Biochemist: Which surface of the target does this nanobody cover?

Structural biologist: A largely helical face, with an adjoining loop and strand, of a DUF4157 domain-containing protein from Gammaproteobacteria. Every structure and every verdict on binding here is computed rather than measured.

Biochemist: Here are the sequences, numbered sequentially rather than by an antibody scheme.

Target: MLEQIENWIDSTNLKYSSQKVSCDKFSNEFDGFYPTEFLKNAYYVVVDQIPKPDFVGLREMGLGDFVDMDAAGITYKNTYYILPHVATNLRVHFHELVHVAQ

Starting nanobody: DVQLVESGGGLVQPGGSLRLSCAASGDISSINSMGWYRQAPGKQRELVATINSGGITKYADSVKGRFTISRDNAKNTVYLQMNSLRPEDTAVYYCNALLGSDYVGIRFYWGQGTLVTVSS

Co-folded model of the target and the binder:
Amino acid sequence: MLEQIENWIDSTNLKYSSQKVSCDKFSNEFDGFYPTEFLKNAYYVVVDQIPKPDFVGLREMGLGDFVDMDAAGITYKNTYYILPHVATNLRVHFHELVHVAQ
Amino acid sequence: DVQLVESGGGLVQPGGSLRLSCAASGDISSINSMGWYRQAPGKQRELVATINSGGITKYADSVKGRFTISRDNAKNTVYLQMNSLRPEDTAVYYCNALLGSDYVGIRFYWGQGTLVTVSS
Repeated sequence: MLEQIENWIDSTNLKYSSQKVSCDKFSNEFDGFYPTEFLKNAYYVVVDQIPKPDFVGLREMGLGDFVDMDAAGITYKNTYYILPHVATNLRVHFHELVHVAQ
Repeated sequence: DVQLVESGGGLVQPGGSLRLSCAASGDISSINSMGWYRQAPGKQRELVATINSGGITKYADSVKGRFTISRDNAKNTVYLQMNSLRPEDTAVYYCNALLGSDYVGIRFYWGQGTLVTVSS
């Protein structure tokens, strides 16, 4: 099960690789909070629907609420996915980058 | 981040019992489930038992009726009671925590492992 989740995350980030936007664009806005090298290796994708896994067993592991929630953004490793209506909000990008750094 | 610390492993005779503990600390409010996996020499890590935030448990067929997973929410600790131990239960036992939430996504963390040896 955990290997399936890891593989799904990697496949999802690969699926969107041509749509990724480097967070390097935030270097001036986030100066003093995130190192430039970190921002160069962080990415976001603006999507109409937040990608979430939906394979058997997720609900038994306690991820039912996560799968069912209406998320405006989700972070998978070094890439975060956000809906268009929050994509211009600098505070949202700042917050998601905390999760990339974790 | 979440830190997991296992304890309770050791040497035990066949038919004996051990109780493993896994204490979680850090950003534990988002934990959706915790569980135990084990890895015997030369084998892949396999699921032993899980417990979700609602108290629903799952067990590997090989341990059903012998092992019991439980959770103390006040202590953020998960226990594995292992009874009627057999030599084939010999393995390093790893604690795991699975997290899923808005903006955080899906994360999982592993403990360092605790060795259980069942030998006469």

What does N52S+N96F+G100W do to the binder?

Structural biologist: It is expected to diminish binding. Binder N52, in CDR2, hydrogen-bonds to the backbone of target E60, while N96 and G100 in CDR3 only graze the target. The mutant has no reliable pose, and no single replacement can be blamed.

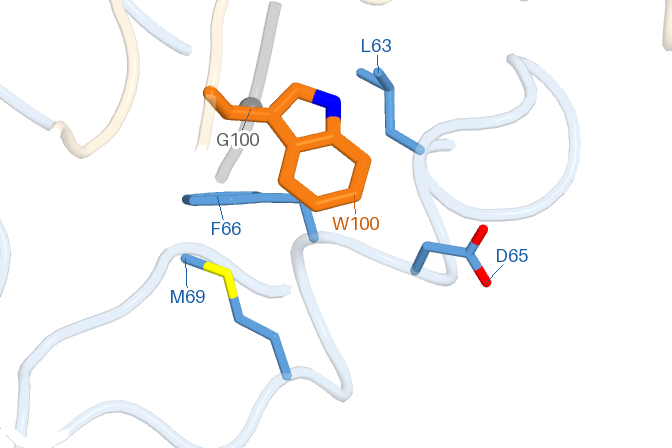
G100W near target L63, D65, F66 and M69, with the old side chain gray, the new one orange and the target's residues blue. Throughout, dashed lines are the polar contacts of just the one model drawn; the text counts only contacts that most of the models share.

Biochemist: Is N32K+N52Y+I106Y a stronger binder than the starting design?

Structural biologist: No, it is predicted to be weaker. Binder N32, in CDR1, hydrogen-bonds to the backbone of target G62, and I106, in CDR3, nestles against target I5, P53 and F66. All three replacements add bulk, so crowding is plausible, but the mutant cannot be placed confidently.

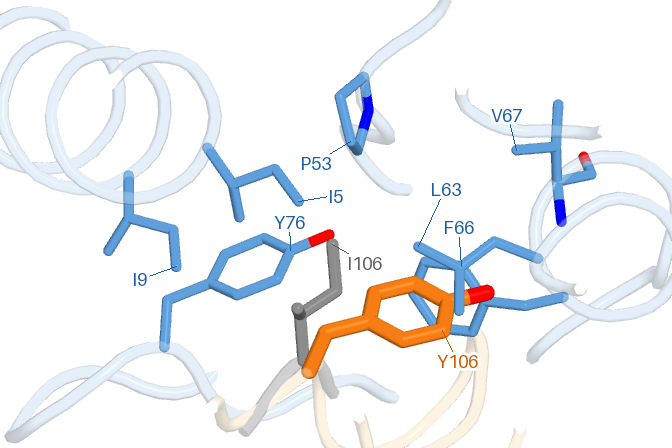
I106Y laid onto the earlier pose, near target I5, P53, L63 and F66.

Biochemist: With T50V, does the binder become less sticky?

Structural biologist: Yes, less sticky in the prediction, with no dependable pose. Binder T50, in CDR2, has no steady contact with the target, so the contacts don't explain this.

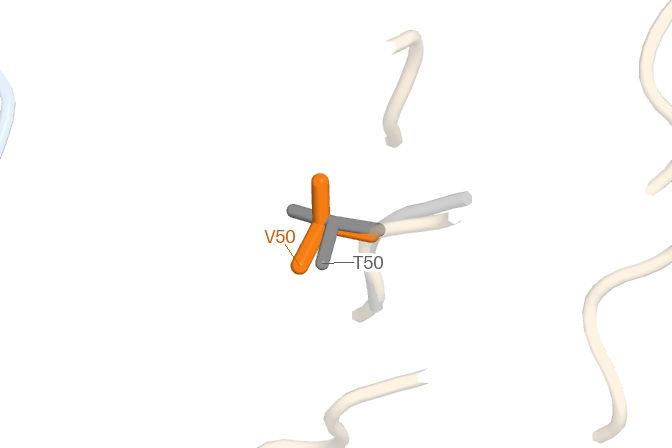
T50V, with no target residue close enough to be drawn.

Biochemist: Is Y103L predicted to be the better binder?

Structural biologist: No, predicted worse. Binder Y103, in CDR3, lies against target A72, G73, H95 and E96, while its backbone pairs with the target strand at G73 and T75. With leucine the pose becomes uncertain, suggesting that a broad, flat ring helps seat this segment.

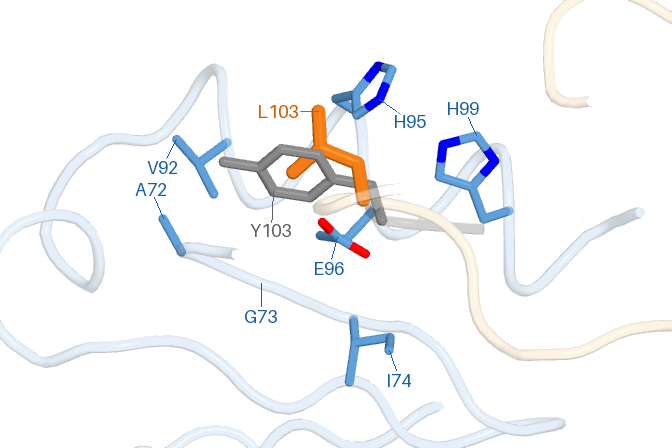
Y103L near target A72, G73, H95 and E96.

Biochemist: Does S33T+L99I+I106L undermine what the binder already does well?

Structural biologist: Yes, the prediction says it does. Binder S33 hydrogen-bonds to the backbone of target M61, L99 brushes target L63, and I106 occupies its hydrophobic patch. These conservative replacements alter branching, which can matter in a snug fit, but no convincing pose shows which is at fault. The starting design remains the current lead.

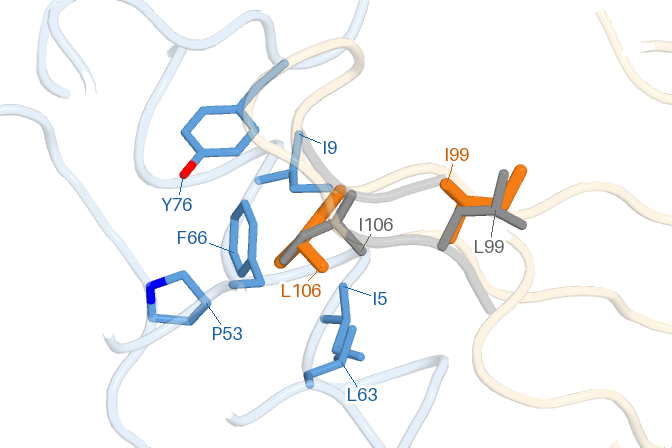
I106L and L99I near target I5, P53, L63 and F66.

Biochemist: What should I expect from S101R+D102Q+Y103W?

Structural biologist: It is expected to enhance binding greatly, and becomes the current lead. Binder R101, like the serine, only skims target F66 and M69. Binder Q102 keeps the aspartate's contacts with target M69 and A71 and adds a hydrogen bond to the A72 backbone. W103 preserves the strand pairing and touches target V92 in place of H95. A hydrogen-bond donor and a larger ring could both help, but the credit belongs to the set.

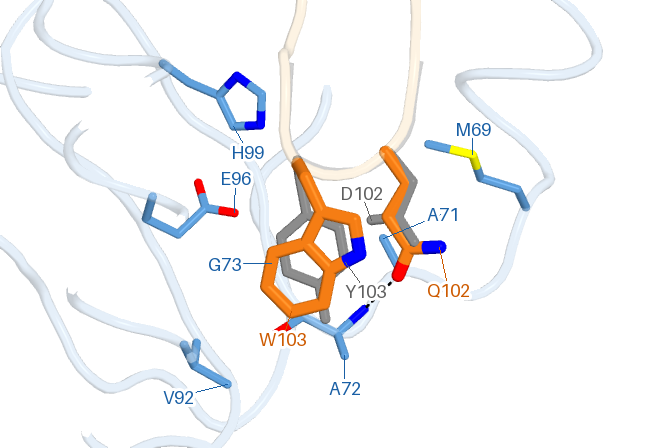
Y103W and D102Q near target M69, A71, A72, V92 and E96.

Biochemist: Is N96Q+G105R+R107V stronger than that new lead?

Structural biologist: No, far weaker by prediction, and without a trustworthy pose. Binder N96 grazes target L2, G105 lies close to target F66 and I74 through Y76, and R107 hydrogen-bonds to the backbone of target H99. Crowding at 105 or losing that bond could be responsible.

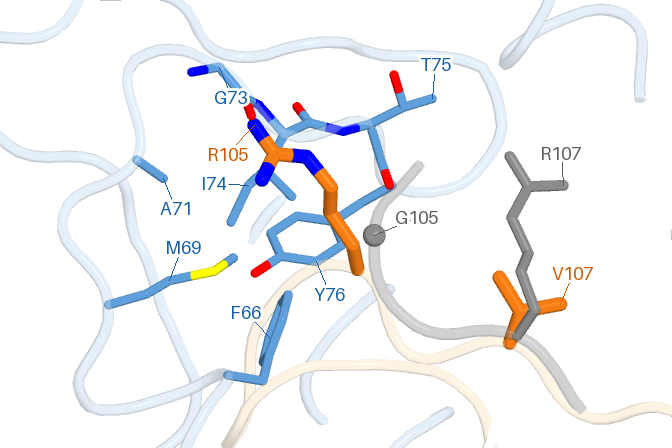
G105R and R107V laid onto the earlier pose, near target F66, I74, T75 and Y76.

Biochemist: Does R101N make it less sticky?

Structural biologist: Yes, much less sticky as modelled. Either residue only skims target F66 and M69, but the neighbors change: binder Q102 loses target A71 and its bond to A72, and W103 loses its packing on A72. Gains elsewhere, including a salt bridge from binder K58 to target E60, don't compensate. Arginine may support the loop indirectly.

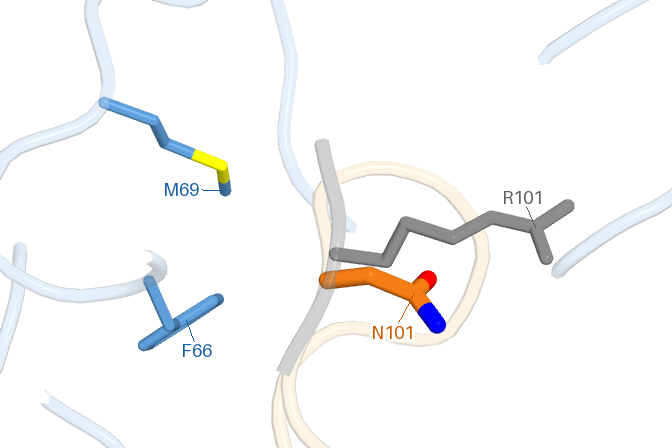
R101N near target F66 and M69.

Biochemist: Does N32D come out as the better binder?

Structural biologist: No, predicted far worse, with no settled pose. Binder N32 rests on target G62 and L63 and hydrogen-bonds to the G62 backbone. Aspartate is similar in size but charged and cannot donate a side-chain hydrogen bond, so the amide probably matters.

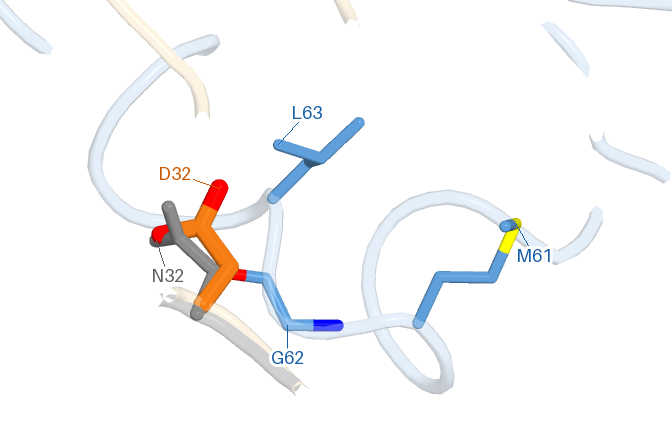
N32D laid onto the earlier pose, near target M61, G62 and L63.

Biochemist: Does G105L+I106V+F108Y undermine the current lead?

Structural biologist: Yes, severely, according to the prediction. It adds bulk at binder G105, trims I106 and puts a hydroxyl on F108, which lies against the greasy target residues L2 and I5. Any of these might disturb the packing, and the pose is too uncertain to say which.

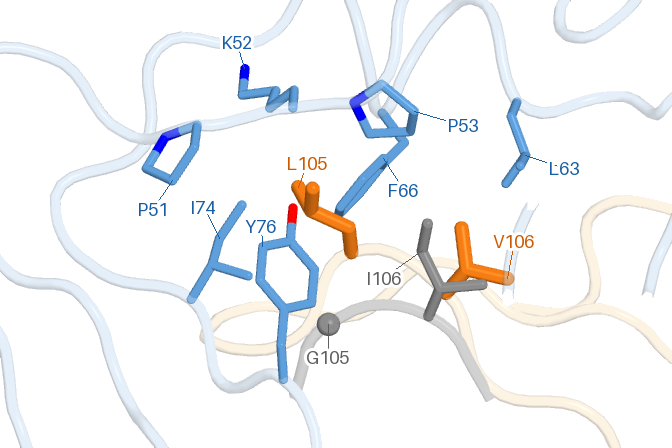
I106V and G105L laid onto the earlier pose, near target P53, F66, I74 and Y76.

Biochemist: What is the expected effect of Q102F?

Structural biologist: It is expected to diminish binding sharply. The binder's phenylalanine still touches target M69 and A71 and adds D70, while binder N52 gains packing on target E60 and M61. But the hydrogen bond to target A72 disappears, and apparently extra contact cannot replace it.

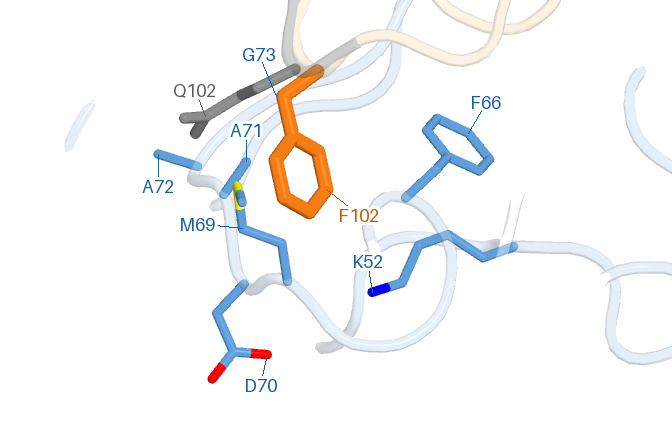
Q102F near target M69, D70, A71 and A72.

Biochemist: Is G100W by itself stronger than the current lead?

Structural biologist: No, it is computed to be far weaker, with no credible pose. Binder G100 just brushes target L63 and F66. Tryptophan may not fit there, or the loop may need glycine's flexibility. Either would also fit the earlier mutant containing G100W.

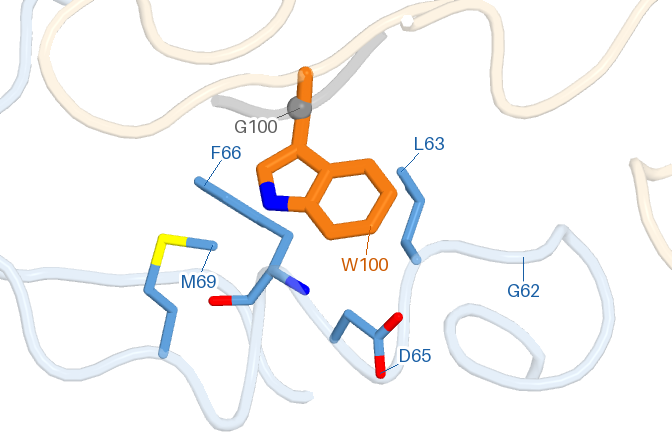
G100W near target G62, L63, F66 and M69.

Biochemist: With N52T, does the binder lose stickiness?

Structural biologist: No, it is predicted to become stickier, and this is now the current lead. The binder gives up the asparagine's hydrogen bond to the backbone of target E60, and threonine rests on target M61 and G62 instead. Its compact, methyl-bearing side chain may suit that surface. Serine and tyrosine appear only alongside other replacements, so they are no clean comparison.

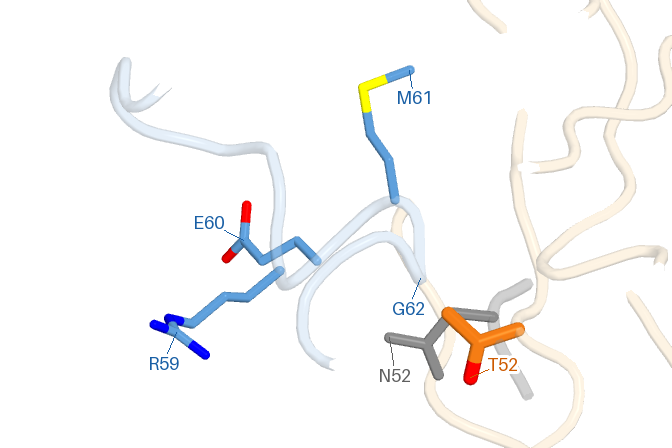
N52T near target E60, M61 and G62.

Biochemist: Is L98K predicted to be better?

Structural biologist: No, predicted far worse. Binder L98, in CDR3, sits against target M61 and L63, and the lysine mutant finds no reliable pose. Burying a charge against those nonpolar side chains is probably costly.

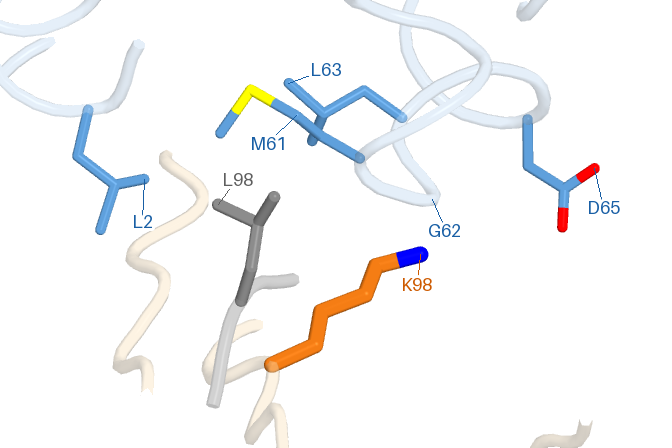
L98K near target L2, M61 and L63.

Biochemist: Does W103D undermine the interface?

Structural biologist: Yes, heavily, in the model. Aspartate keeps the backbone pairing with target T75 and hydrogen-bonds to target H95 and H99, but loses the ring's packing and the G73 pairing, and brings a negative charge near target E96. Binder Q102 also loses its bond to A72, and gains by binder L98 and R107 fall short. As with leucine, the inference is that this site favors an aromatic ring.

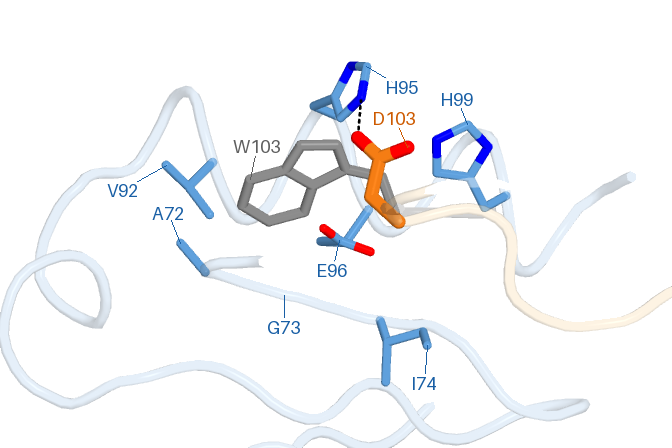
W103D near target G73, V92, H95, E96 and H99.

Biochemist: What is the forecast for G105W?

Structural biologist: Binding is expected to fall steeply, and no clear pose emerges. Binder G105 lightly touches target F66, I74, T75 and Y76. The mutants with arginine or leucine here also fare badly, though with other replacements, so there may simply be no room for a large side chain.

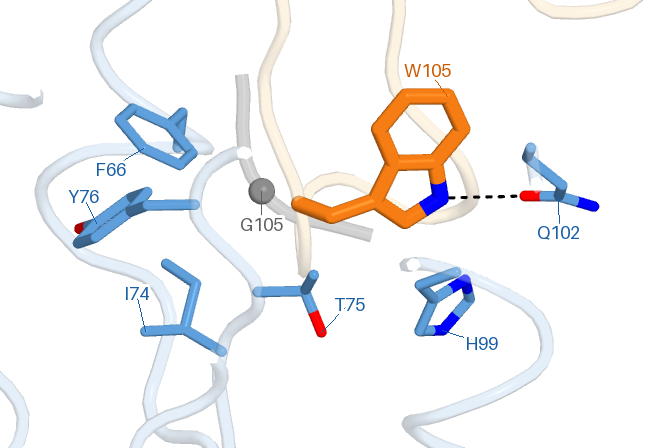
G105W near target F66, I74, T75 and Y76.

Biochemist: Does T50V, made on the current lead, give a stronger binder?

Structural biologist: Yes, predicted stronger, and it is carried forward. Binder T50 has no steady contact, whereas valine, with a methyl in place of the hydroxyl, packs against target M61. The same replacement hurts the starting design, so its benefit seems to depend on the intervening changes, perhaps nearby T52.

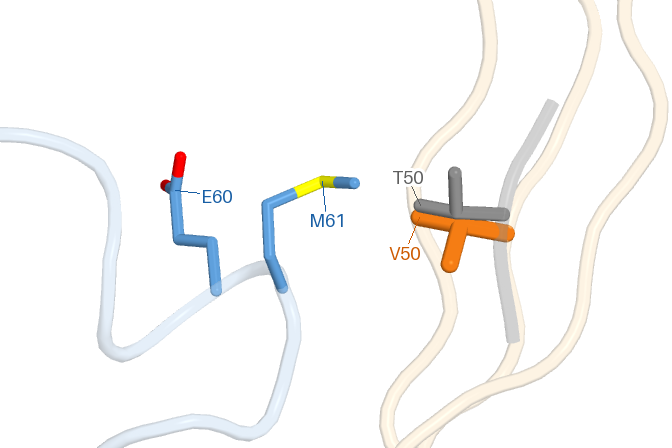
T50V near target E60 and M61.

Biochemist: Which design is best overall?

Structural biologist: That one, carrying T50V+N52T+S101R+D102Q+Y103W. It is predicted to bind far better than the start, with moderate confidence in the interface.

Final nanobody: DVQLVESGGGLVQPGGSLRLSCAASGDISSINSMGWYRQAPGKQRELVAVITSGGITKYADSVKGRFTISRDNAKNTVYLQMNSLRPEDTAVYYCNALLGRQWVGIRFYWGQGTLVTVSS

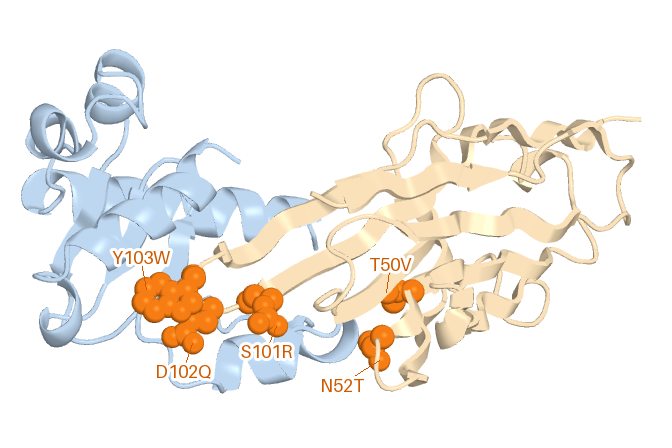
The final complex, with the target pale blue, the binder pale orange and the side chains that differ from the start as orange spheres.

Biochemist: So what does this target want from a binder?

Structural biologist: The predictions favor a CDR3 that pairs with the target strand at G73 and T75, with an aromatic ring at binder 103, glutamine at 102 to bond with target A72, and arginine rather than asparagine at 101.

Around target M61, G62 and L63, they favor a neutral amide at binder 32, nonpolar leucine at 98 and compact threonine at 52, with valine at 50 once the other replacements are present. Binder I106 and F108 cover the hydrophobic patch around target I5, and R107 bonds to the backbone of target H99, though none of these is tested alone.

They disfavor bulk at binder glycines 100 and 105, a negative charge at 32 or 103, a positive charge at 98, and trading the hydrogen bond at 102 for a greasy ring.